Side-chain replacements in a nanobody against a peptidyl-prolyl cis-trans isomerase

The target is a peptidyl-prolyl cis-trans isomerase from Capnocytophaga canimorsus.

Target sequence: MNTYVDSEHGFKYHYIRQNPEATYTAKFGDIVTYTYGITNLEGKTIYEITPTPLVYYVDKEELFYGLRTALKILKENETARFFFPSEIAFGYHGDKNKIGSNQPIIVEVTVLKIEKEEKSTSENQQ

Starting nanobody (VHH), numbered sequentially along the chain: QVQLQESGGGLVQAGGSLRLSCVASGRTFSKYQSVWFRQAPGKERKFVAAIRLRATLYAESVKGRFTISRDNAKNTVHLQMNSLKPEDTAVYYCHSFLALNFEQYWGKGTQVTVSS

The two are predicted to dock like this:
Amino acid sequence: MNTYVDSEHGFKYHYIRQNPEATYTAKFGDIVTYTYGITNLEGKTIYEITPTPLVYYVDKEELFYGLRTALKILKENETARFFFPSEIAFGYHGDKNKIGSNQPIIVEVTVLKIEKEEKSTSENQQ
Amino acid sequence: QVQLQESGGGLVQAGGSLRLSCVASGRTFSKYQSVWFRQAPGKERKFVAAIRLRATLYAESVKGRFTISRDNAKNTVHLQMNSLKPEDTAVYYCHSFLALNFEQYWGKGTQVTVSS
């Protein structure tokens, strides 16, 4: 009934869409294709869901801690809403744009695809 | 001053090829995801292709026909468009995105017209 999850990383999340057929979560060096958007705690949009799928090389690139962790929690074709206190997000400094100092955020993340190893990033097309 | 400038559009017959380029100035874009979008008259802007480092993504409608590539030394992204069809007719936009801080930039677009 209740799908809220307390993570070990200092935030809560709940699934909007689960994929029970999937079992794999991203590991170091994997390539995650995802989208996300950000609201405040009142549900008002700060950043719309990204206009294109984004690519993240797991733990080889910088992302704010909450998002980096979220992309290792979700399986392929899953969507969840993450409640990040500011220290898990943009902290004291904010993002120097629409997210201010010490602002908690809600982030809706969808993982579209997880690709293992280097060959899945090959310039050779399928 | 960050700017994205597309070039390489034009009129081409169905079955033909075009190569689009997007040159970025004012900043090195090696850490950004580069994206091509297109917008046909009266339609919403649609995703075409994206590249981040060595990873590439393609819309299903262009897979196998279009190839995105990137020359970091020239701060340039290319879209090689082969086997063009009339439905590929659109204004093609270059887009750069950095997820770390939601930083993004759009080009002004270049027209591609594919005649039958």
């Amino acid at each position: 009934m209740n799908t809220y999850v307390d993570s070990e990383h200092g935030f809560k999340y709940h699934y909007i869409r689960q994929n029970p057929e999937a079992t794999y979560t991203a590991k170091f060096g994997d390539i995650v294709t995802y989208t996300y958007g950000i609201t405040n705690l009142e549900g008002k949009t700060i950043y719309e869901i990204t206009p294109t799928p984004l690519v993240y090389y797991v733990d080889k690139e910088e992302l704010f801690y909450g998002l980096r962790t979220a992309l290792k929690i979700l399986k392929e074709n899953e969507t969840a809403r993450f409640f990040f206190p500011s220290e898990i997000a943009f902290g004291y400094h904010g993002d120097k744009n629409k997210i201010g100092s010490n602002q908690p955020i809600i982030v809706e993340v969808t993982v579209l695809k997880i690709e293992k190893e280097e060959k899945s990033t090959s310039e050779n097309q399928q | 001053q960050v700017q994205l400038q597309e070039s390489g559009g034009g009129l081409v017959q169905a079955g033909g090829s075009l190569r689009l380029s997007c040159v970025a100035s004012g900043r090195t874009f090696s850490k950004y995801q580069s994206v091509w979008f297109r917008q046909a008259p009266g339609k919403e802007r649609k995703f075409v292709a994206a590249i981040r480092l060595r990873a590439t993504l393609y819309a299903e409608s262009v897979k196998g026909r279009f190839t995105i590539s990137r020359d970091n030394a020239k701060n340039t992204v290319h879209l090689q468009m082969n086997s063009l069809k009339p439905e590929d007719t659109a204004v093609y936009y270059c887009h750069s995105f950095l997820a770390l801080n939601f930083e993004q930039y759009w080009g002004k677009g270049t027209q591609v017209t594919v005649s039958s």

All structures and outcomes described here come from computational prediction, and none from measurement.

Trial 1. If Y58S and F97Y are introduced into the binder, binding is predicted to stay about the same. Binder position 58, in CDR2, has no consistent contact with the target as tyrosine or serine. In CDR3, Y97 rests against target L54 as F97 does, so the added hydroxyl appears to offer little. The starting design remains the parent sequence, the best design so far, on which the next trial builds.

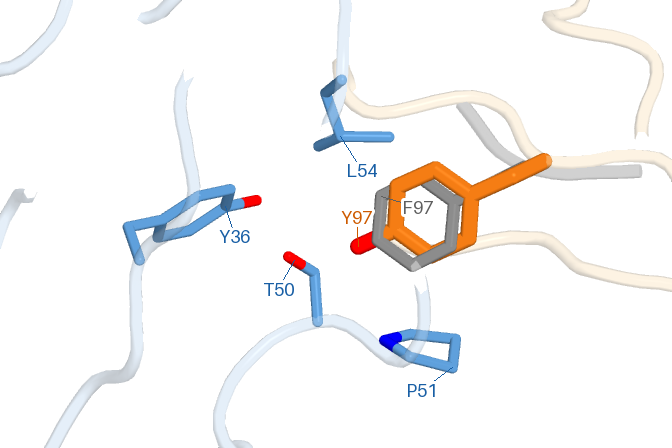
F97Y near target Y36, T50, P51 and L54, with the old side chain in gray, the new one in orange and target residues in blue. Only one of the repeated predictions is pictured each time, with dashes for its possible hydrogen bonds; the text counts only contacts that most of the models share.

Trial 2. The R52H variant's predicted affinity for the target is higher than that of the parent sequence. In CDR2, R52 touches target V55, makes a backbone hydrogen bond to target Y57 and forms a salt bridge with target E61. H52 instead lies against all three and hydrogen-bonds to E61, while neighboring binder L53 also gains contact with that glutamate. The compact ring plausibly fits this surface better while still offering a polar partner. R52H is carried forward.

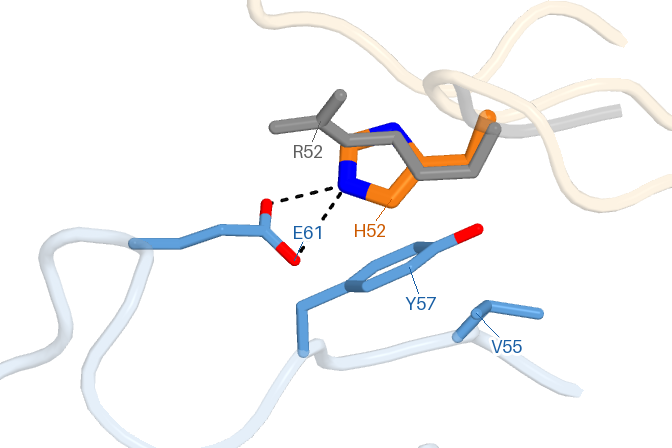
R52H with target V55, Y57 and E61.

Trial 3. Together, L53I, F97L and F102P make predicted binding weaker. I53 loses target E61, and L97 keeps target L54 but loses T50. In CDR3, F102 covers target Y36, I38, Y47 and T50, whereas proline reaches only Y47. The backbone hydrogen bond from binder A99 to target Y36 also disappears. Reduced coverage probably explains the decline, although no replacement is isolated.

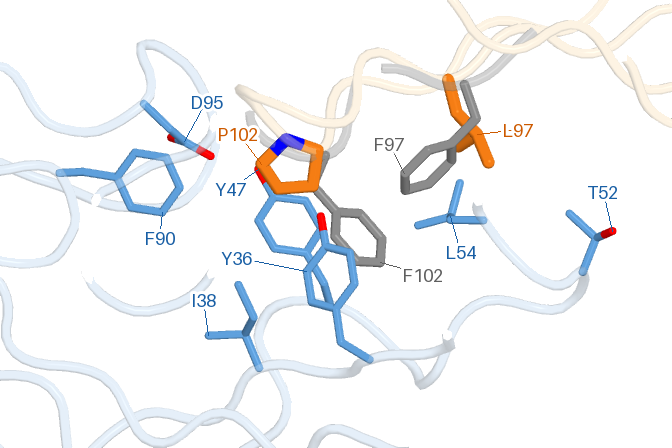
F102P and F97L near target Y36, I38, Y47 and L54.

Trial 4. A55R versus the parent sequence: much weaker predicted binding. A55, in CDR2, sits against target Y57 and hydrogen-bonds to it through the backbone. With arginine, the binder cannot be placed reliably on the target. A likely reason is that such a close backbone approach leaves little room for a long, charged side chain.

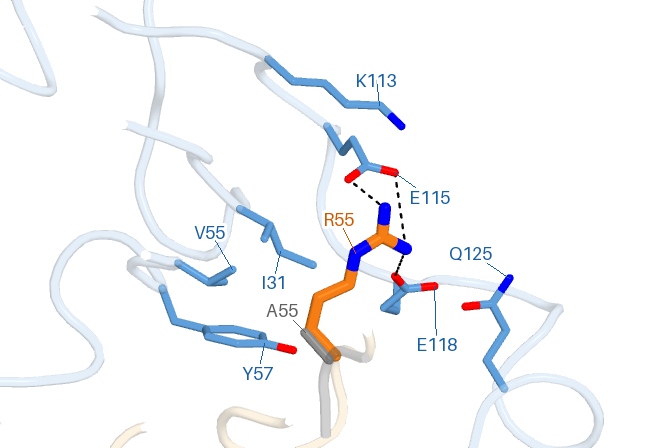
A55R with target I31, V55 and Y57.

Trial 5. Computed affinity following R54Y and A99P turns out lower. In CDR2, tyrosine removes a positive charge close to target K60 and exchanges contact with target T121 for S122. In CDR3, P99 keeps the backbone hydrogen bond to target Y36 and adds packing against target Y36, L54 and L63. These changes look harmless or favorable, so the contacts do not explain the result.

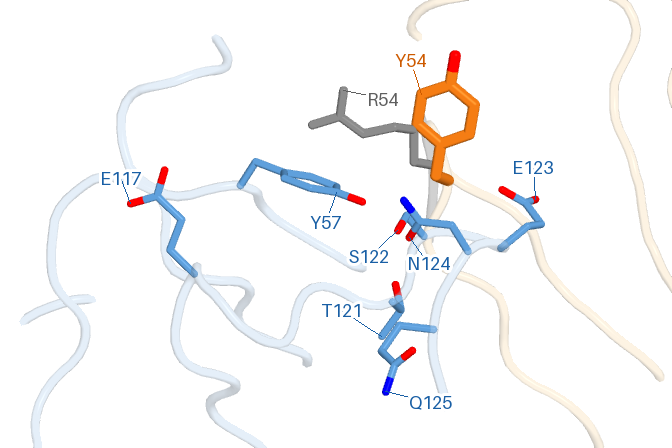
R54Y near target Y57, T121 and S122.

Trial 6. If L53R and F102W are introduced, binding to the target is expected to improve. R53 stays against target Y57 but gives up the leucine's contact with target E61. W102 retains target Y36, Y47 and T50 while losing I38. The broader indole ring may suit the two tyrosines, but the contacts show no clear gain and neither replacement can be credited alone. Both join R52H in the parent sequence.

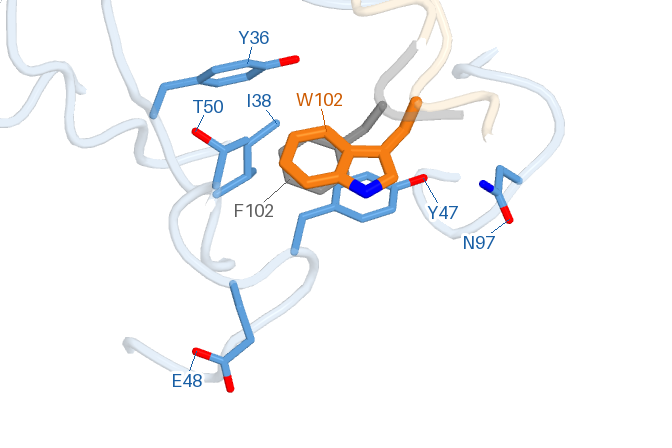
F102W with target Y36, I38, Y47 and T50.

Trial 7. The variant with R53S, R54E and T56N has a far lower predicted affinity than the parent sequence. In the parent, R53 leans on target Y57, the R54 backbone hydrogen-bonds to the same tyrosine, and T56 has no stable partner. The variant yields no dependable bound structure. Removing two arginines and adding an acid may disfavor a loop that lies near target E61, but this is only an inference.

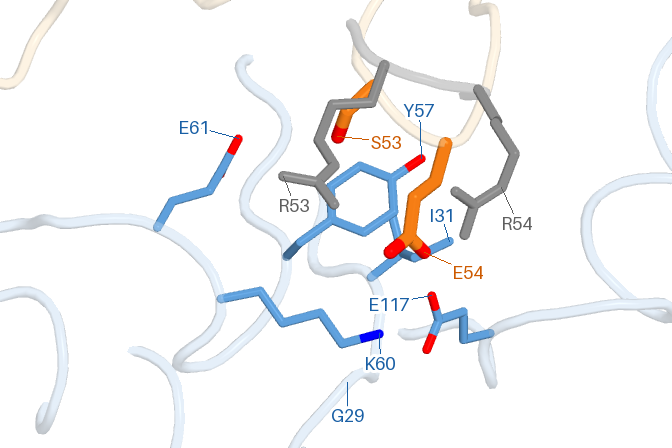
R54E and R53S, overlaid on the parent's pose, near target Y57, K60 and E61.

Trial 8. Combining V35G, H52L and R53H makes modelled binding weaker. Glycine removes the contact between V35, in CDR1, and target T52. L52 still touches target V55 and Y57 and gains a backbone hydrogen bond to the latter, but it no longer engages target E61. H53 keeps contact with target Y57 and takes over the hydrogen bond to E61, which apparently does not compensate for the combined changes.

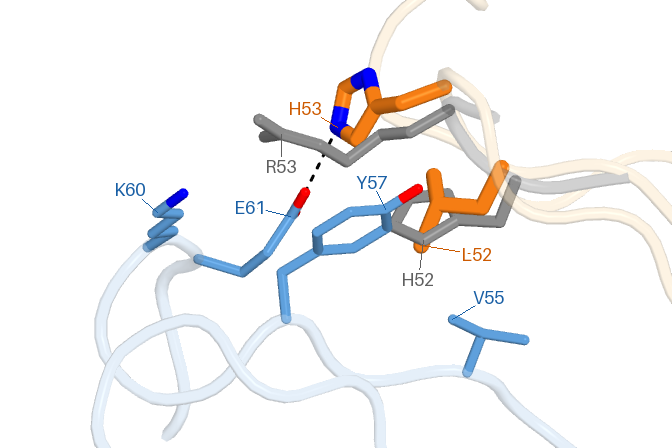
H52L and R53H with target V55, Y57, K60 and E61.

Trial 9. Q33M with R53H versus the parent sequence: weaker predicted binding. Q33, in CDR1, hydrogen-bonds to the backbone of target P53 and V55 and lies against L54 between them. Methionine touches P53 and L54 but has no amide to make those bonds. H53 again keeps target Y57 and bonds to target E61. The lost glutamine bonds are a plausible cause, though R53H may contribute.

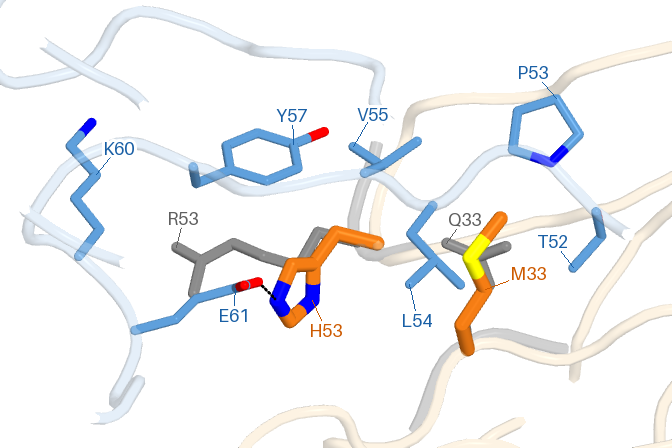
Q33M and R53H near target P53, L54, V55, Y57 and E61.

Trial 10. Predicted affinity following R53M and Y58N turns out lower. M53 contacts target Y57 as arginine does, and binder position 58 has no lasting target contact before or after. The contacts therefore leave the decline unexplained. Loss of positive charge or an effect on the shape of CDR2 is possible.

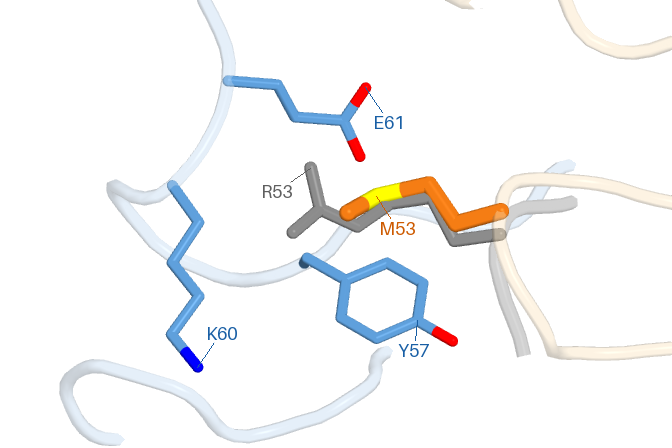
R53M with target Y57, K60 and E61.

Trial 11. If Q33W, L57F and Y58S are introduced, binding is predicted to weaken greatly. In the parent, Q33 bonds to the target backbone and L57, in CDR2, fits against target T33, P53 and V55. No trustworthy arrangement emerges for the variant. Because Y58S was tolerated alongside F97Y in trial 1, the two bulky aromatic side chains are the likelier cause.

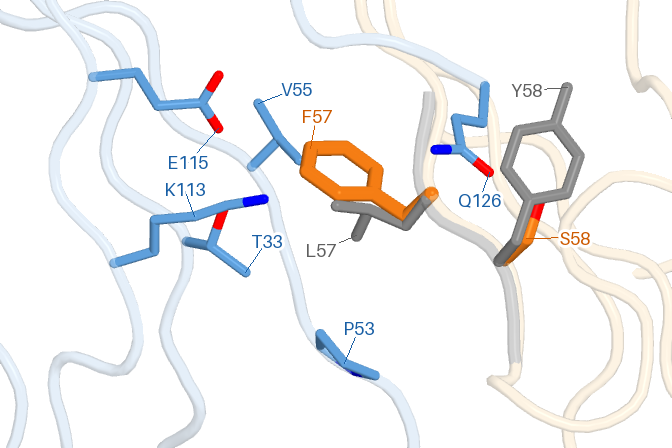
L57F and Y58S, overlaid on the parent's pose, near target T33, P53 and V55.

Trial 12. The variant with Q33Y, A55G and L100N has a much lower computed affinity than the parent sequence. Its position on the target is uncertain, so only the old contacts can guide interpretation. Q33Y removes the amide that bonds to the target backbone, and A55G removes a methyl group beside target V55 and Y57. L100N puts a polar group where the CDR3 leucine meets target E62 and L63. Any of these could contribute.

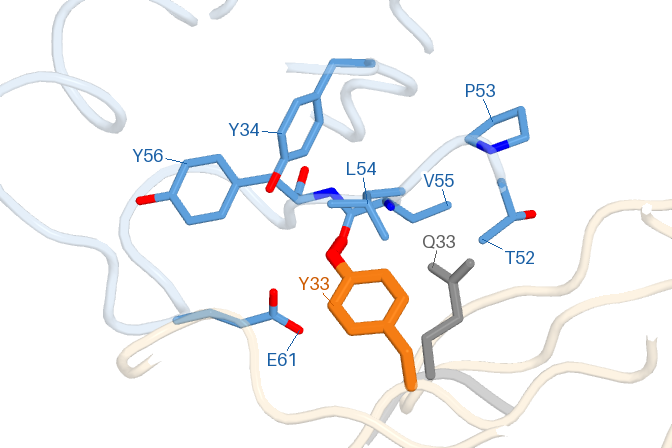
Q33Y with target T52, P53, L54 and V55.

Trial 13. Q33L makes predicted binding weaker. Leucine preserves contact with target L54 but cannot hydrogen-bond to the backbone of target P53 and V55. CDR2 also adjusts: H52 gains a backbone hydrogen bond to target Y57, R53 forms a salt bridge with target E61, and A55 loses its packing against target Y57. This single replacement suggests that the glutamine's hydrogen bonds matter beyond its bulk, consistent with the methionine, tryptophan and tyrosine variants.

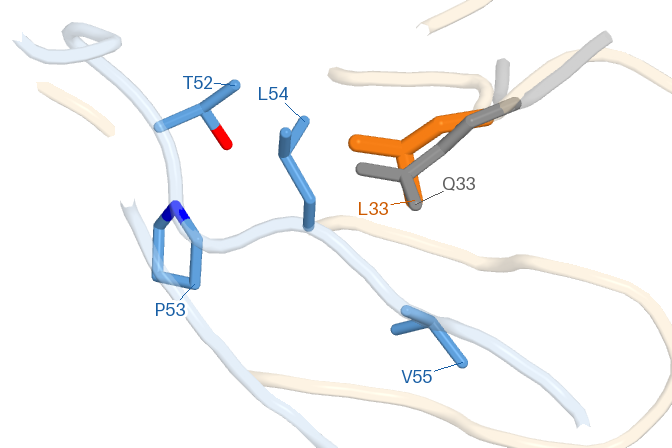
Q33L with target T52, P53, L54 and V55.

Trial 14. R53S with L100I versus the parent sequence: far weaker modelled binding. Both positions keep their partners, with S53 against target Y57 and I100 against target E62 and L63. The visible loss is elsewhere, as binder L57 parts from target T33 and P53. This may reflect a shift in CDR2, but the contacts at the replaced positions do not account for so large a decline.

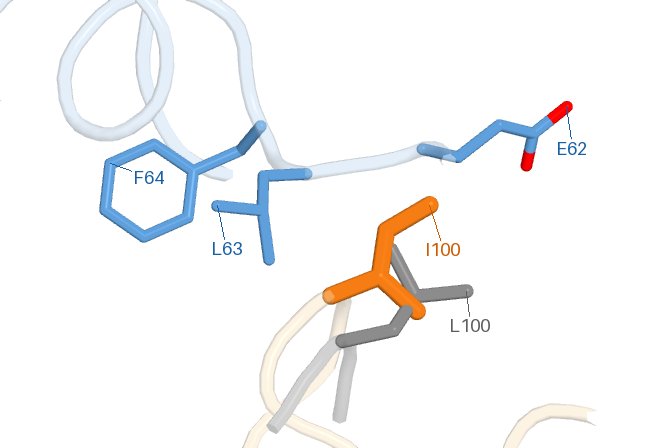
L100I near target E62, L63 and F64.

Trial 15. Computed affinity following L57K turns out lower. Leucine covers target T33, P53 and V55, whereas lysine finds no persistent partner. Binder H52 gains a hydrogen bond to the backbone of target V55, without offsetting the loss. This largely nonpolar patch appears to prefer a branched hydrocarbon to a flexible, charged side chain.

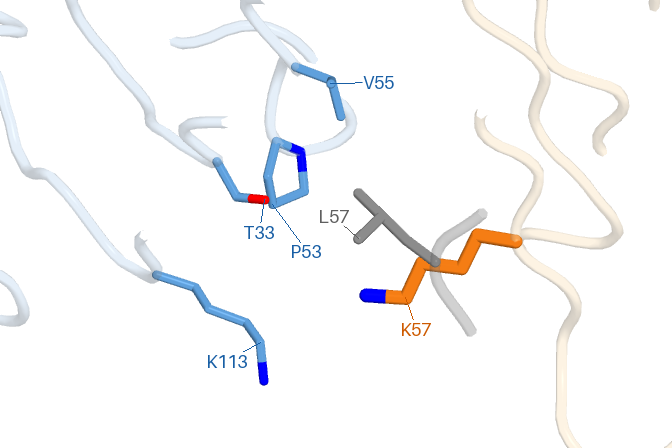
L57K with target T33, P53, V55 and K113.

Trial 16. If T28S, F29L and W102S are introduced, binding is expected to weaken. The two CDR1 positions make no regular target contact in either form. S102 keeps target Y47 and reaches N97 but loses Y36 and T50. Elsewhere, binder L100 loses target E62, while binder R53 gains a salt bridge to target E61 and binder F97 touches target T52. Serine may be too short to span the two tyrosines, although indirect effects from CDR1 cannot be excluded.

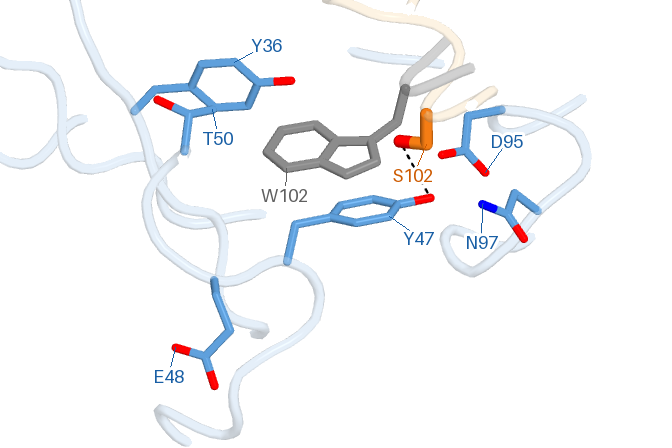
W102S near target Y36, Y47, T50 and N97.

Trial 17. The variant with V35S, W102Q and Q104E has a far higher predicted affinity than the parent sequence. Q102 keeps contact with target Y36 and Y47, exchanges T50 for F90, and adds a hydrogen bond to Y36. Binder F97 also meets target Y36, while binder A99 loses its backbone bond to it. S35 only grazes target T52, against which valine rested, and E104 brushes target P51, where Q104 had no consistent contact. Glutamine's combination of reach and hydrogen bonding is a plausible explanation, but its share is not isolated. All three replacements are carried forward.

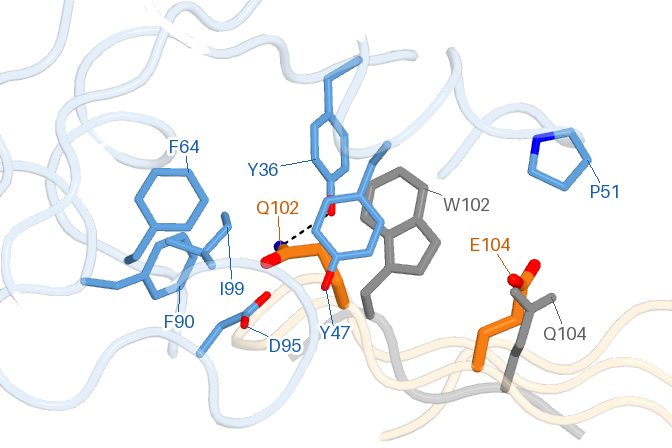
W102Q and Q104E with target Y36, Y47, P51 and F90.

The best design overall is the trial 17 variant, which differs from the start by V35S, R52H, L53R, F102Q and Q104E. It is predicted to bind far better than the starting nanobody, and its interface is modelled with confidence.

Final sequence: QVQLQESGGGLVQAGGSLRLSCVASGRTFSKYQSSWFRQAPGKERKFVAAIHRRATLYAESVKGRFTISRDNAKNTVHLQMNSLKPEDTAVYYCHSFLALNQEEYWGKGTQVTVSS

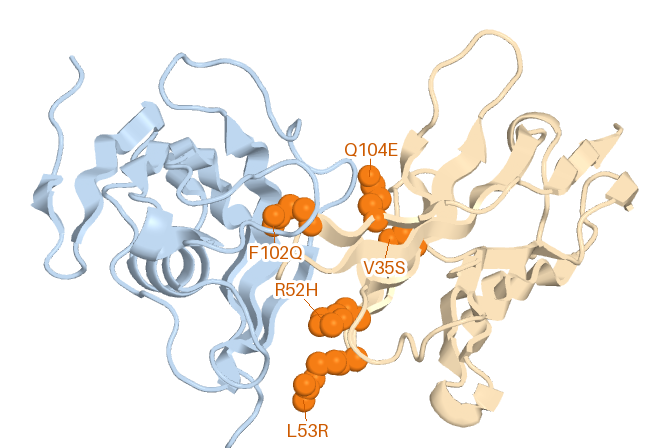
The final complex, with the target in pale blue, the binder in pale orange and side chains that differ from the start as orange spheres.

The predictions favor a binder that follows the target from P51 to Y57 with backbone hydrogen bonds and close packing. Binder position 33 is best kept as glutamine, whose amide engages the target backbone. A small alanine at 55 and a nonpolar leucine at 57 suit the same stretch, while framework F37 and F47, never varied, cover target T52. Around target Y57 and E61, histidine is favored at binder position 52. Arginines at 53 and 54 accompany it in the best design, although neither position was varied alone.

In CDR3, the predictions favor an aromatic ring at 97 against target L54, and the best design retains A99 against target Y36 and L100 against target E62 and L63. Position 102 appears to need enough reach for both target Y36 and Y47, with hydrogen-bonding glutamine faring best in combination with S35 and E104. The predictions argue against hydrophobic or aromatic residues at 33, arginine at 55 and lysine at 57. On the less direct evidence of combined replacements, they also disfavor proline or serine at 102 and the removal of the arginines at 53 and 54.